# A nanobody against the enamine deaminase RidA

The target was RidA, an enzyme that hydrolyses reactive enamine and imine intermediates of amino acid metabolism. Its site centred on a helix with charged and nonpolar side chains, flanked by loops and a second helical stretch.

Target sequence: MPGIVPSETGFSHVVRAGGFLFLTSQLSADLSTGRIIGGDIMTQARQALENVKFLLASCGATMDDIVKVNIYLRNTSDRQKVNQVYREYFTKGQEPAKVTVQATSPIDGIDLEVEVTAALPS

Starting nanobody: QVQLVESGGGLVQAGGSLRLSCVVSGSVSNVYAMGWYRQAPGKQRELVAAIFSSGSTFYVDSVKGRFTISKDNAKKTVYLQMNSLKPEDTADYFCNLLLRGRGNSQVWGQGTQVTVSS

A model of the two together, with the target as the first chain:
């Protein structure tokens, strides 16, 4: 599963270990090419979460297997818009543990990164 | 309602070729990716190849250079051309649509068996 889009930076998109899947942070990029898409914050949130969904599916997992989400926002004023998008991807009452903090992505044009950890059934 | 129907599986000797087809019936919008997965007995279902709505493709290393995914939008059909088949390619092959939006929006076909004899 690691290296769906091989990177010259030497990292994997997904690592399986100890019954968990660890995903590199996802952002507004085309997973197949690595090309930055960008867009407004809601567009970026949707793209990042769709990338997460694809990566999990490729490993035989689903969004319901996510146990932890870390959201990194450039602008804290975007939190409500991001939460609006986020809620569309999870079942009410079964949401994963979630952290949202201010952080600046090193990539120009990226206002949000989403890092997830999933647990595989034993 | 969207349904996926796979066809083209069968028995083939090592080194041979098969072409799998997946016909999409019903109305579907907001497709993120279409894919082929496979599951050998006693193993987890794994991605083989995907074609994104952008037209870009992805292949797992074990099939790269041997398998080709393509689509025909007019026929609402996804294809997997499998060349240079090996016994380890033996599995049930499943078509998948991954939809953008809410939750775990995926559609699965029923599968088609591929058996590669040595």
């Amino acid at each position: 599963m690691p290296g769906i889009v091989p990177s010259e930076t030497g990292f994997s998109h997904v690592v399986r270990a100890g019954g968990f899947l660890f995903l590199t942070s996802q952002l507004s990029a085309d997973l197949s090419t690595g090309r930055i898409i960008g867009g407004d914050i809601m567009t970026q949130a949707r793209q990042a979460l769709e990338n997460v969904k694809f990566l999990l599916a490729s490993c035989g997992a689903t969004m319901d297997d996510i146990v932890k989400v870390n959201i990194y926002l450039r602008n804290t004023s975007d939190r409500q818009k991001v939460n609006q998008v986020y809620r569309e991807y999870f079942t009410k009452g079964q949401e994963p543990a979630k952290v949202t903090v201010q952080a600046t992505s090193p990539i120009d044009g990226i206002d949000l990164e989403v890092e997830v950890t999933a647990a595989l059934p034993s | 309602q969207v349904q996926l129907v796979e066809s083209g599986g069968g028995l083939v000797q090592a080194g041979g070729s098969l072409r799998l087809s997946c016909v999409v019936s019903g109305s579907v919008s907001n497709v993120y990716a279409m894919g082929w997965y496979r599951q050998a007995p006693g193993k987890q279902r794994e991605l083989v190849a995907a074609i994104f709505s952008s037209g870009s493709t992805f292949y797992v290393d074990s099939v790269k250079g041997r398998f080709t995914i393509s689509k025909d939008n007019a026929k609402k059909t996804v294809y997997l051309q499998m060349n240079s088949l090996k016994p380890e390619d033996t599995a049930d092959y499943f078509c998948n649509l991954l939809l953008r939006g809410r939750g775990n929006s995926q559609v699965w076909g029923q599968g088609t068996q591929v058996t590669v004899s040595s």

Residues are numbered sequentially along each chain, not by an antibody scheme, and all mutations were in the binder. Every structure and outcome here was computed, and none was checked by experiment.

Initially, the binder's CDR3 loop lay against the target's Glu50 and Lys53, while all three CDRs touched the target's Phe54. The binder's framework met the target's Ala57 and Ser58.

1. For G101I, in CDR3, the prediction was a large loss of binding against the starting design. The backbone of Gly101 had hydrogen-bonded to the target's Glu50 and Lys53, but the variant could not be placed reliably on the target. A branched, nonpolar side chain probably suited this charged spot poorly.

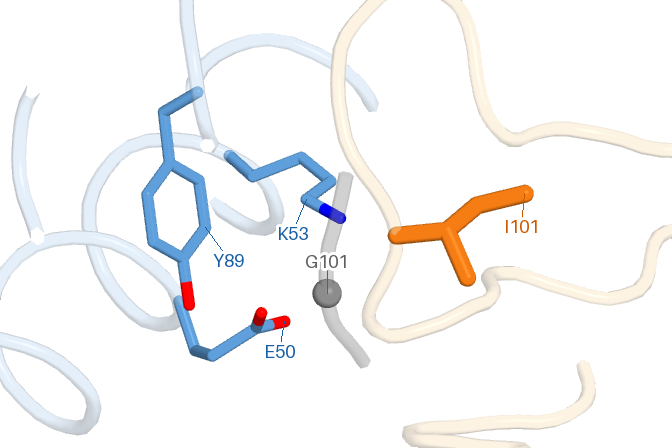
G101I beside the target's Glu50, Lys53 and Tyr89, with the old side chain gray, the new one orange and target residues blue. These views use one predicted model apiece and draw its polar contacts as dashes; the text goes by what most predictions agree on, which may be fewer bonds.

2. In predicted binding, the CDR3 variant L98Y/R102E was impaired. Leu98 had rested on the target's Lys53, Phe54 and Ala57, whereas tyrosine kept only the last two. Arg102 had grazed the target's Lys53 and Glu88, and its replacement lay against Glu88, pairing like charges. Either mutation could have been responsible.

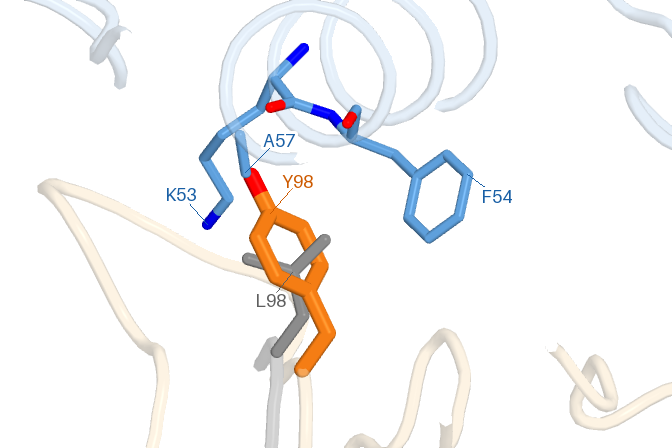
L98Y with the target's Lys53, Phe54 and Ala57.

3. Y32N/L99F was predicted to bind far better and became the best design so far. In CDR1, Tyr32 had leaned on the target's Glu50 and Phe54 and hydrogen-bonded to its Asn51. The short amide of asparagine instead bonded to both the side chain and backbone of Glu50. In CDR3, Phe99 kept leucine's backbone bond to the target's Lys53, and the binder's Phe58 gained contact with the target's Phe54. The new hydrogen bonds were a plausible cause, although neither mutation was tested alone.

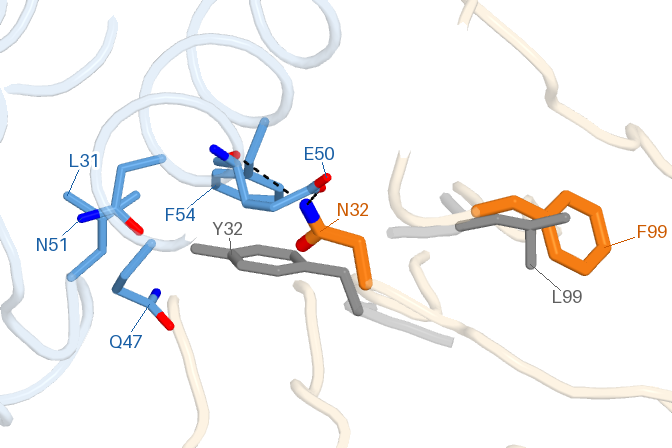
Y32N and L99F with the target's Leu31, Gln47, Glu50, Asn51 and Phe54.

4. G103Y, in CDR3, was expected to bind more weakly than the best design so far. Gly103 had made a backbone hydrogen bond to the target's Lys53, while tyrosine only brushed target residues such as Met63 and Tyr89. The binder's Asn32 also lost its bond to the backbone of the target's Glu50. The ring apparently disturbed the loop without finding a pocket.

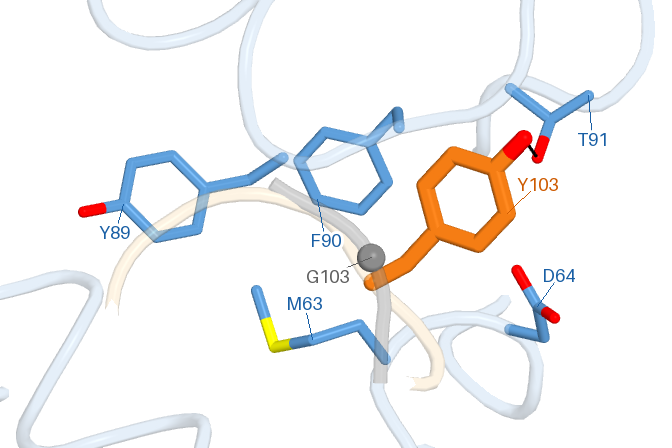
G103Y with the target's Met63, Asp64, Tyr89, Phe90 and Thr91.

5. The prediction for G101F/Q106W, both in CDR3, was sharply reduced binding. No dependable pose remained to support Gly101's former bonds to the target's Glu50 and Lys53. Gln106 had only skimmed the target's Ala57, so suspicion fell on the nonpolar group at 101, though the tryptophan may have contributed.

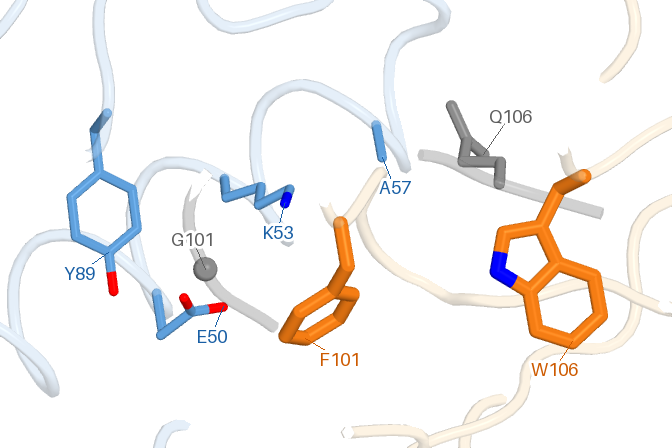
G101F and Q106W laid onto the earlier design's pose, with the target's Glu50, Lys53, Ala57 and Tyr89.

6. Modelled binding of R100I/G101F was severely impaired, and its position on the target was uncertain. Arg100 had lain against the target's Glu50, a partner of opposite charge. Removing it while replacing Gly101 set two hydrophobic residues in a stretch of CDR3 that had faced charged ones, a likely mismatch.

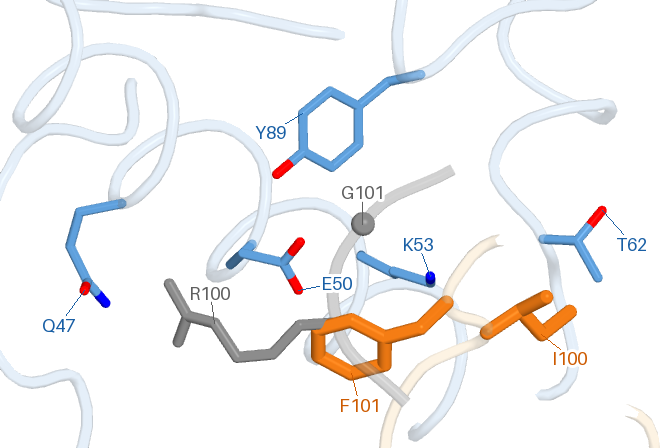
R100I and G101F laid onto the earlier design's pose, with the target's Gln47, Glu50, Lys53, Thr62 and Tyr89.

7. A50Q/F58Q, in CDR2, was predicted to bind far worse and was dropped. Both original residues had touched the target's Phe54, and the binder's Phe58 had also reached the target's Val5 and Ser32. The variant gave no trustworthy pose. Two polar amides were probably poor partners for an aromatic ring, and glutamine may have been too large at 50.

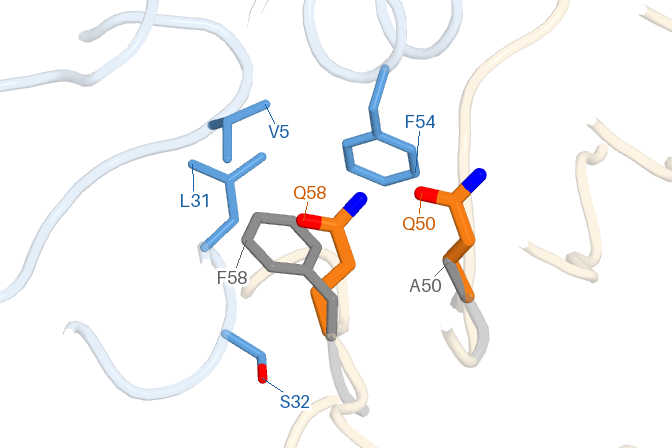
A50Q and F58Q laid onto the earlier design's pose, with the target's Val5, Leu31, Ser32 and Phe54.

8. G101L was expected to bind far more weakly than the best design so far. Again, glycine's bonds to the target's Glu50 and Lys53 gave way to an undetermined pose. Leucine, unlike isoleucine, does not branch next to the backbone, which suggested a broader difficulty with nonpolar bulk here.

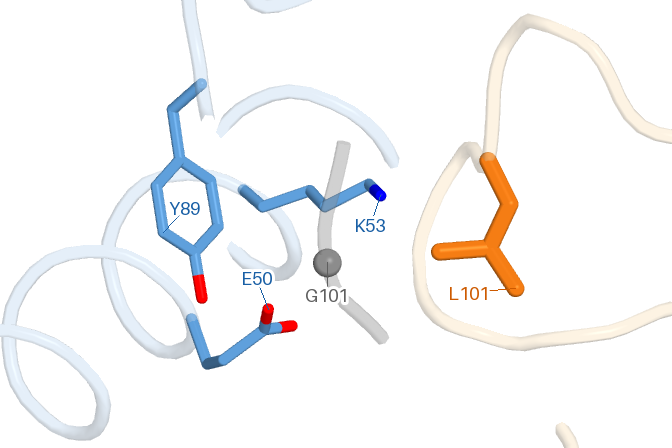
G101L laid onto the earlier design's pose, with the target's Glu50, Lys53 and Tyr89.

9. For A50Y/T57S, in CDR2, the computed result was a steep fall in binding. Tyr50 still touched the target's Phe54, and Ser57, like threonine, only grazed the target's Ser32. However, the binder's Ala33 and Tyr37 lost their packing on the target's Phe54 and Ala57, respectively, and its Asn32 lost the bond to the target's Glu50 backbone. The larger residue at 50 may have wedged the surfaces apart.

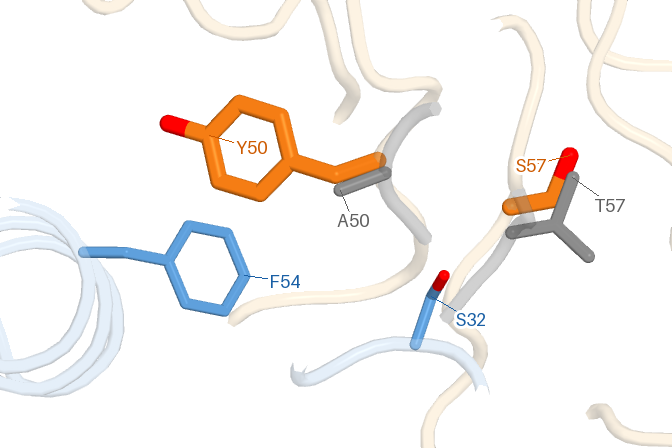
A50Y and T57S with the target's Ser32 and Phe54.

10. In predicted binding, S56G was improved, and it was carried forward. This CDR2 serine had hydrogen-bonded to the target's Asp30 and Ser32, whereas glycine merely brushed Ser32. Meanwhile, the binder's Phe52 gained contact with the target's Leu31. Glycine perhaps let the loop settle, trading exposed hydrogen bonds, which compete with water, for nonpolar packing.

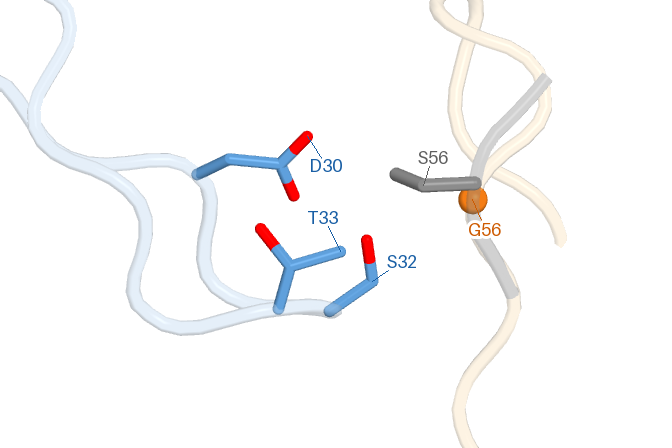
S56G with the target's Asp30, Ser32 and Thr33.

11. G101E/G103Y was predicted to bind much worse and was set aside. The backbone bonds from these CDR3 positions to the target's Glu50 and Lys53 dwindled to glancing contacts, and the binder shifted. Its Asn32 lost both bonds to Glu50, and its Phe52 left the target's Leu31. Repulsion between Glu101 and the target's Glu50 and Glu88 may have compounded the harm seen with G103Y alone.

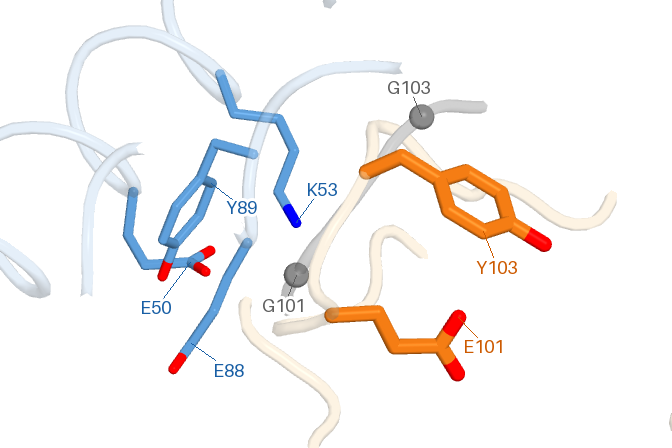
G101E and G103Y with the target's Glu50, Lys53, Glu88 and Tyr89.

12. N32Q/G101K/S105R was expected to bind more weakly than the best design so far. Gln32 kept both hydrogen bonds to the target's Glu50 and added packing, while Arg105 made no lasting contact where serine had grazed the target's Lys53. Lys101 preserved the backbone bonds to Glu50 and Lys53, so a flexible, positive side chain could apparently be accommodated. The binder's Arg102 exchanged packing on the target's Glu88 for a backbone bond. These contacts did not explain the decline.

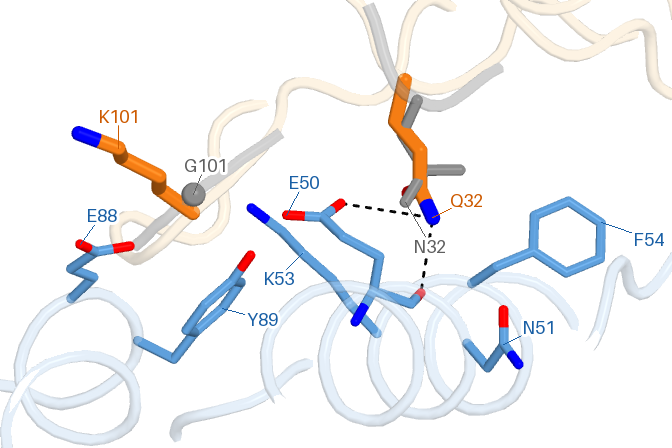
G101K and N32Q with the target's Glu50, Asn51, Lys53, Phe54, Glu88 and Tyr89.

13. For N32Y/F99L, which restored two starting residues, the prediction was reduced binding. Tyr32 resumed its contacts with the target's Glu50, Asn51 and Phe54, forfeiting both hydrogen bonds to Glu50, while Leu99 kept the backbone bond to the target's Lys53. The binder's Ser54 gained a bond to the target's Asp30, but its Leu98 left the target's Ala57. The result again hinted at the value of an amide at 32.

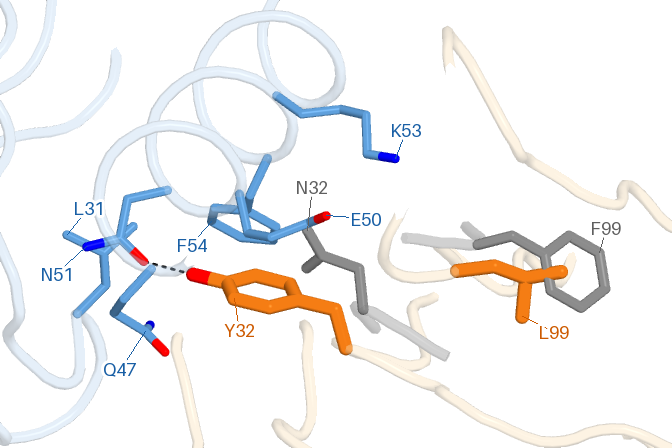
N32Y and F99L with the target's Leu31, Gln47, Glu50, Asn51, Lys53 and Phe54.

14. Modelled binding of F58L/F99L/S105G was improved, making it the best design so far. In CDR2, Leu58 only skimmed the target's Leu31 and the Phe54 on which phenylalanine had rested. In CDR3, Leu99 kept its bond to the target's Lys53, which Gly105 grazed as serine had. The binder's Ser54 gained a bond to the target's Asp30, and its Tyr37 lost one to the target's Ala57 backbone. No single cause was evident, but phenylalanine at 99 appeared dispensable.

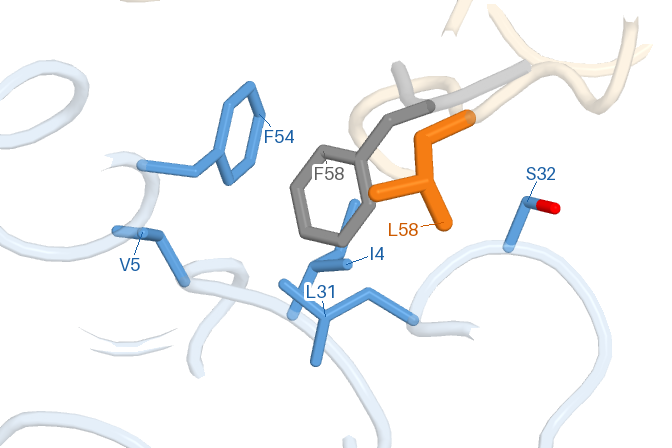
F58L with the target's Ile4, Val5, Leu31, Ser32 and Phe54.

15. L99G was predicted to bind far worse and was not kept. The backbone bond to the target's Lys53 gave way to slight contact with Glu50 and Lys53, and the pose moved. Since leucine and phenylalanine had both supported that bond, a substantial side chain probably held CDR3 in shape.

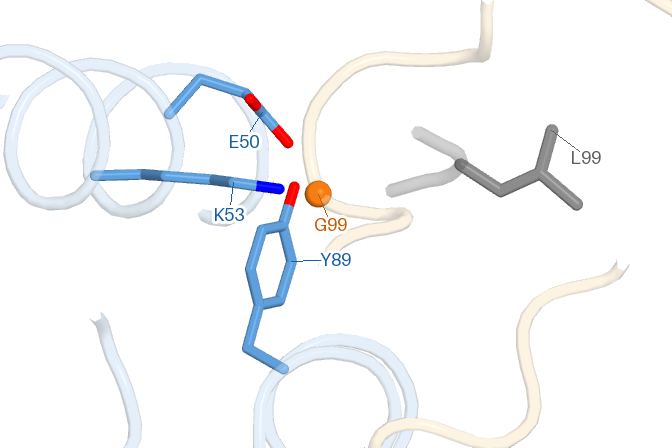
L99G, with the old binder laid onto the new pose, beside the target's Glu50, Lys53 and Tyr89.

16. T57V/R102Y/N104R was expected to bind far more weakly than the best design so far. In CDR2, Val57 grazed the target's Ser32 as threonine had. In CDR3, Tyr102 packed on the target's Glu88 and Tyr89, which arginine had only brushed. Arg104 gave up asparagine's contact with the target's Thr62 and made a backbone bond to the target's Lys53, while the binder's Gly103 lost its own. This rearrangement may have outweighed the added packing.

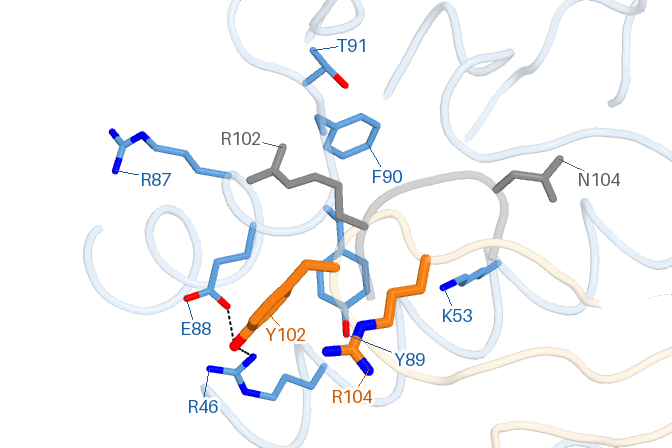
R102Y and N104R with the target's Arg46, Lys53, Arg87, Glu88, Tyr89, Phe90 and Thr91.

The best design overall was variant 14, which differed from the start by Y32N, S56G, F58L and S105G. It was predicted to bind far better than the starting nanobody, with a confidently modelled interface.

Final sequence: QVQLVESGGGLVQAGGSLRLSCVVSGSVSNVNAMGWYRQAPGKQRELVAAIFSSGGTLYVDSVKGRFTISKDNAKKTVYLQMNSLKPEDTADYFCNLLLRGRGNGQVWGQGTQVTVSS

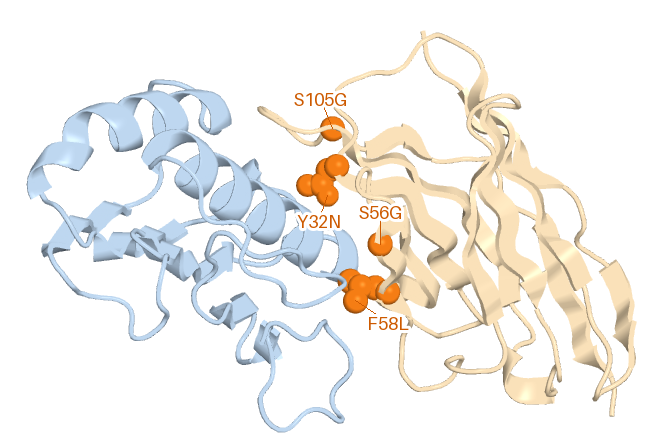
The final complex, with the target pale blue, the binder pale orange and side chains that differ from the start shown as orange spheres.

The predictions favored a binder that met the target's Glu50 and Lys53 with hydrogen bonds. These came from a short amide at binder position 32 and the backbone of residues 99, 101 and 103, best served by leucine or phenylalanine at 99 and glycine at the other two. Alongside them, the binder's Arg100 lay against Glu50 and its Asn104 against the target's Thr62.

Around the target's Phe54, the favored surface was nonpolar, made of the binder's small Ala33 and Ala50 and its larger Phe52 and Leu98. Glycine at binder position 56 was preferred to serine, and the binder's Ser54 supplied a bond to the target's Asp30.

The clearest mutations to avoid were nonpolar bulk at 101, tyrosine at 103 and glycine at 99. Larger residues at 50 and replacements for Arg102 also accompanied weaker predicted binding, though only in combination with other mutations.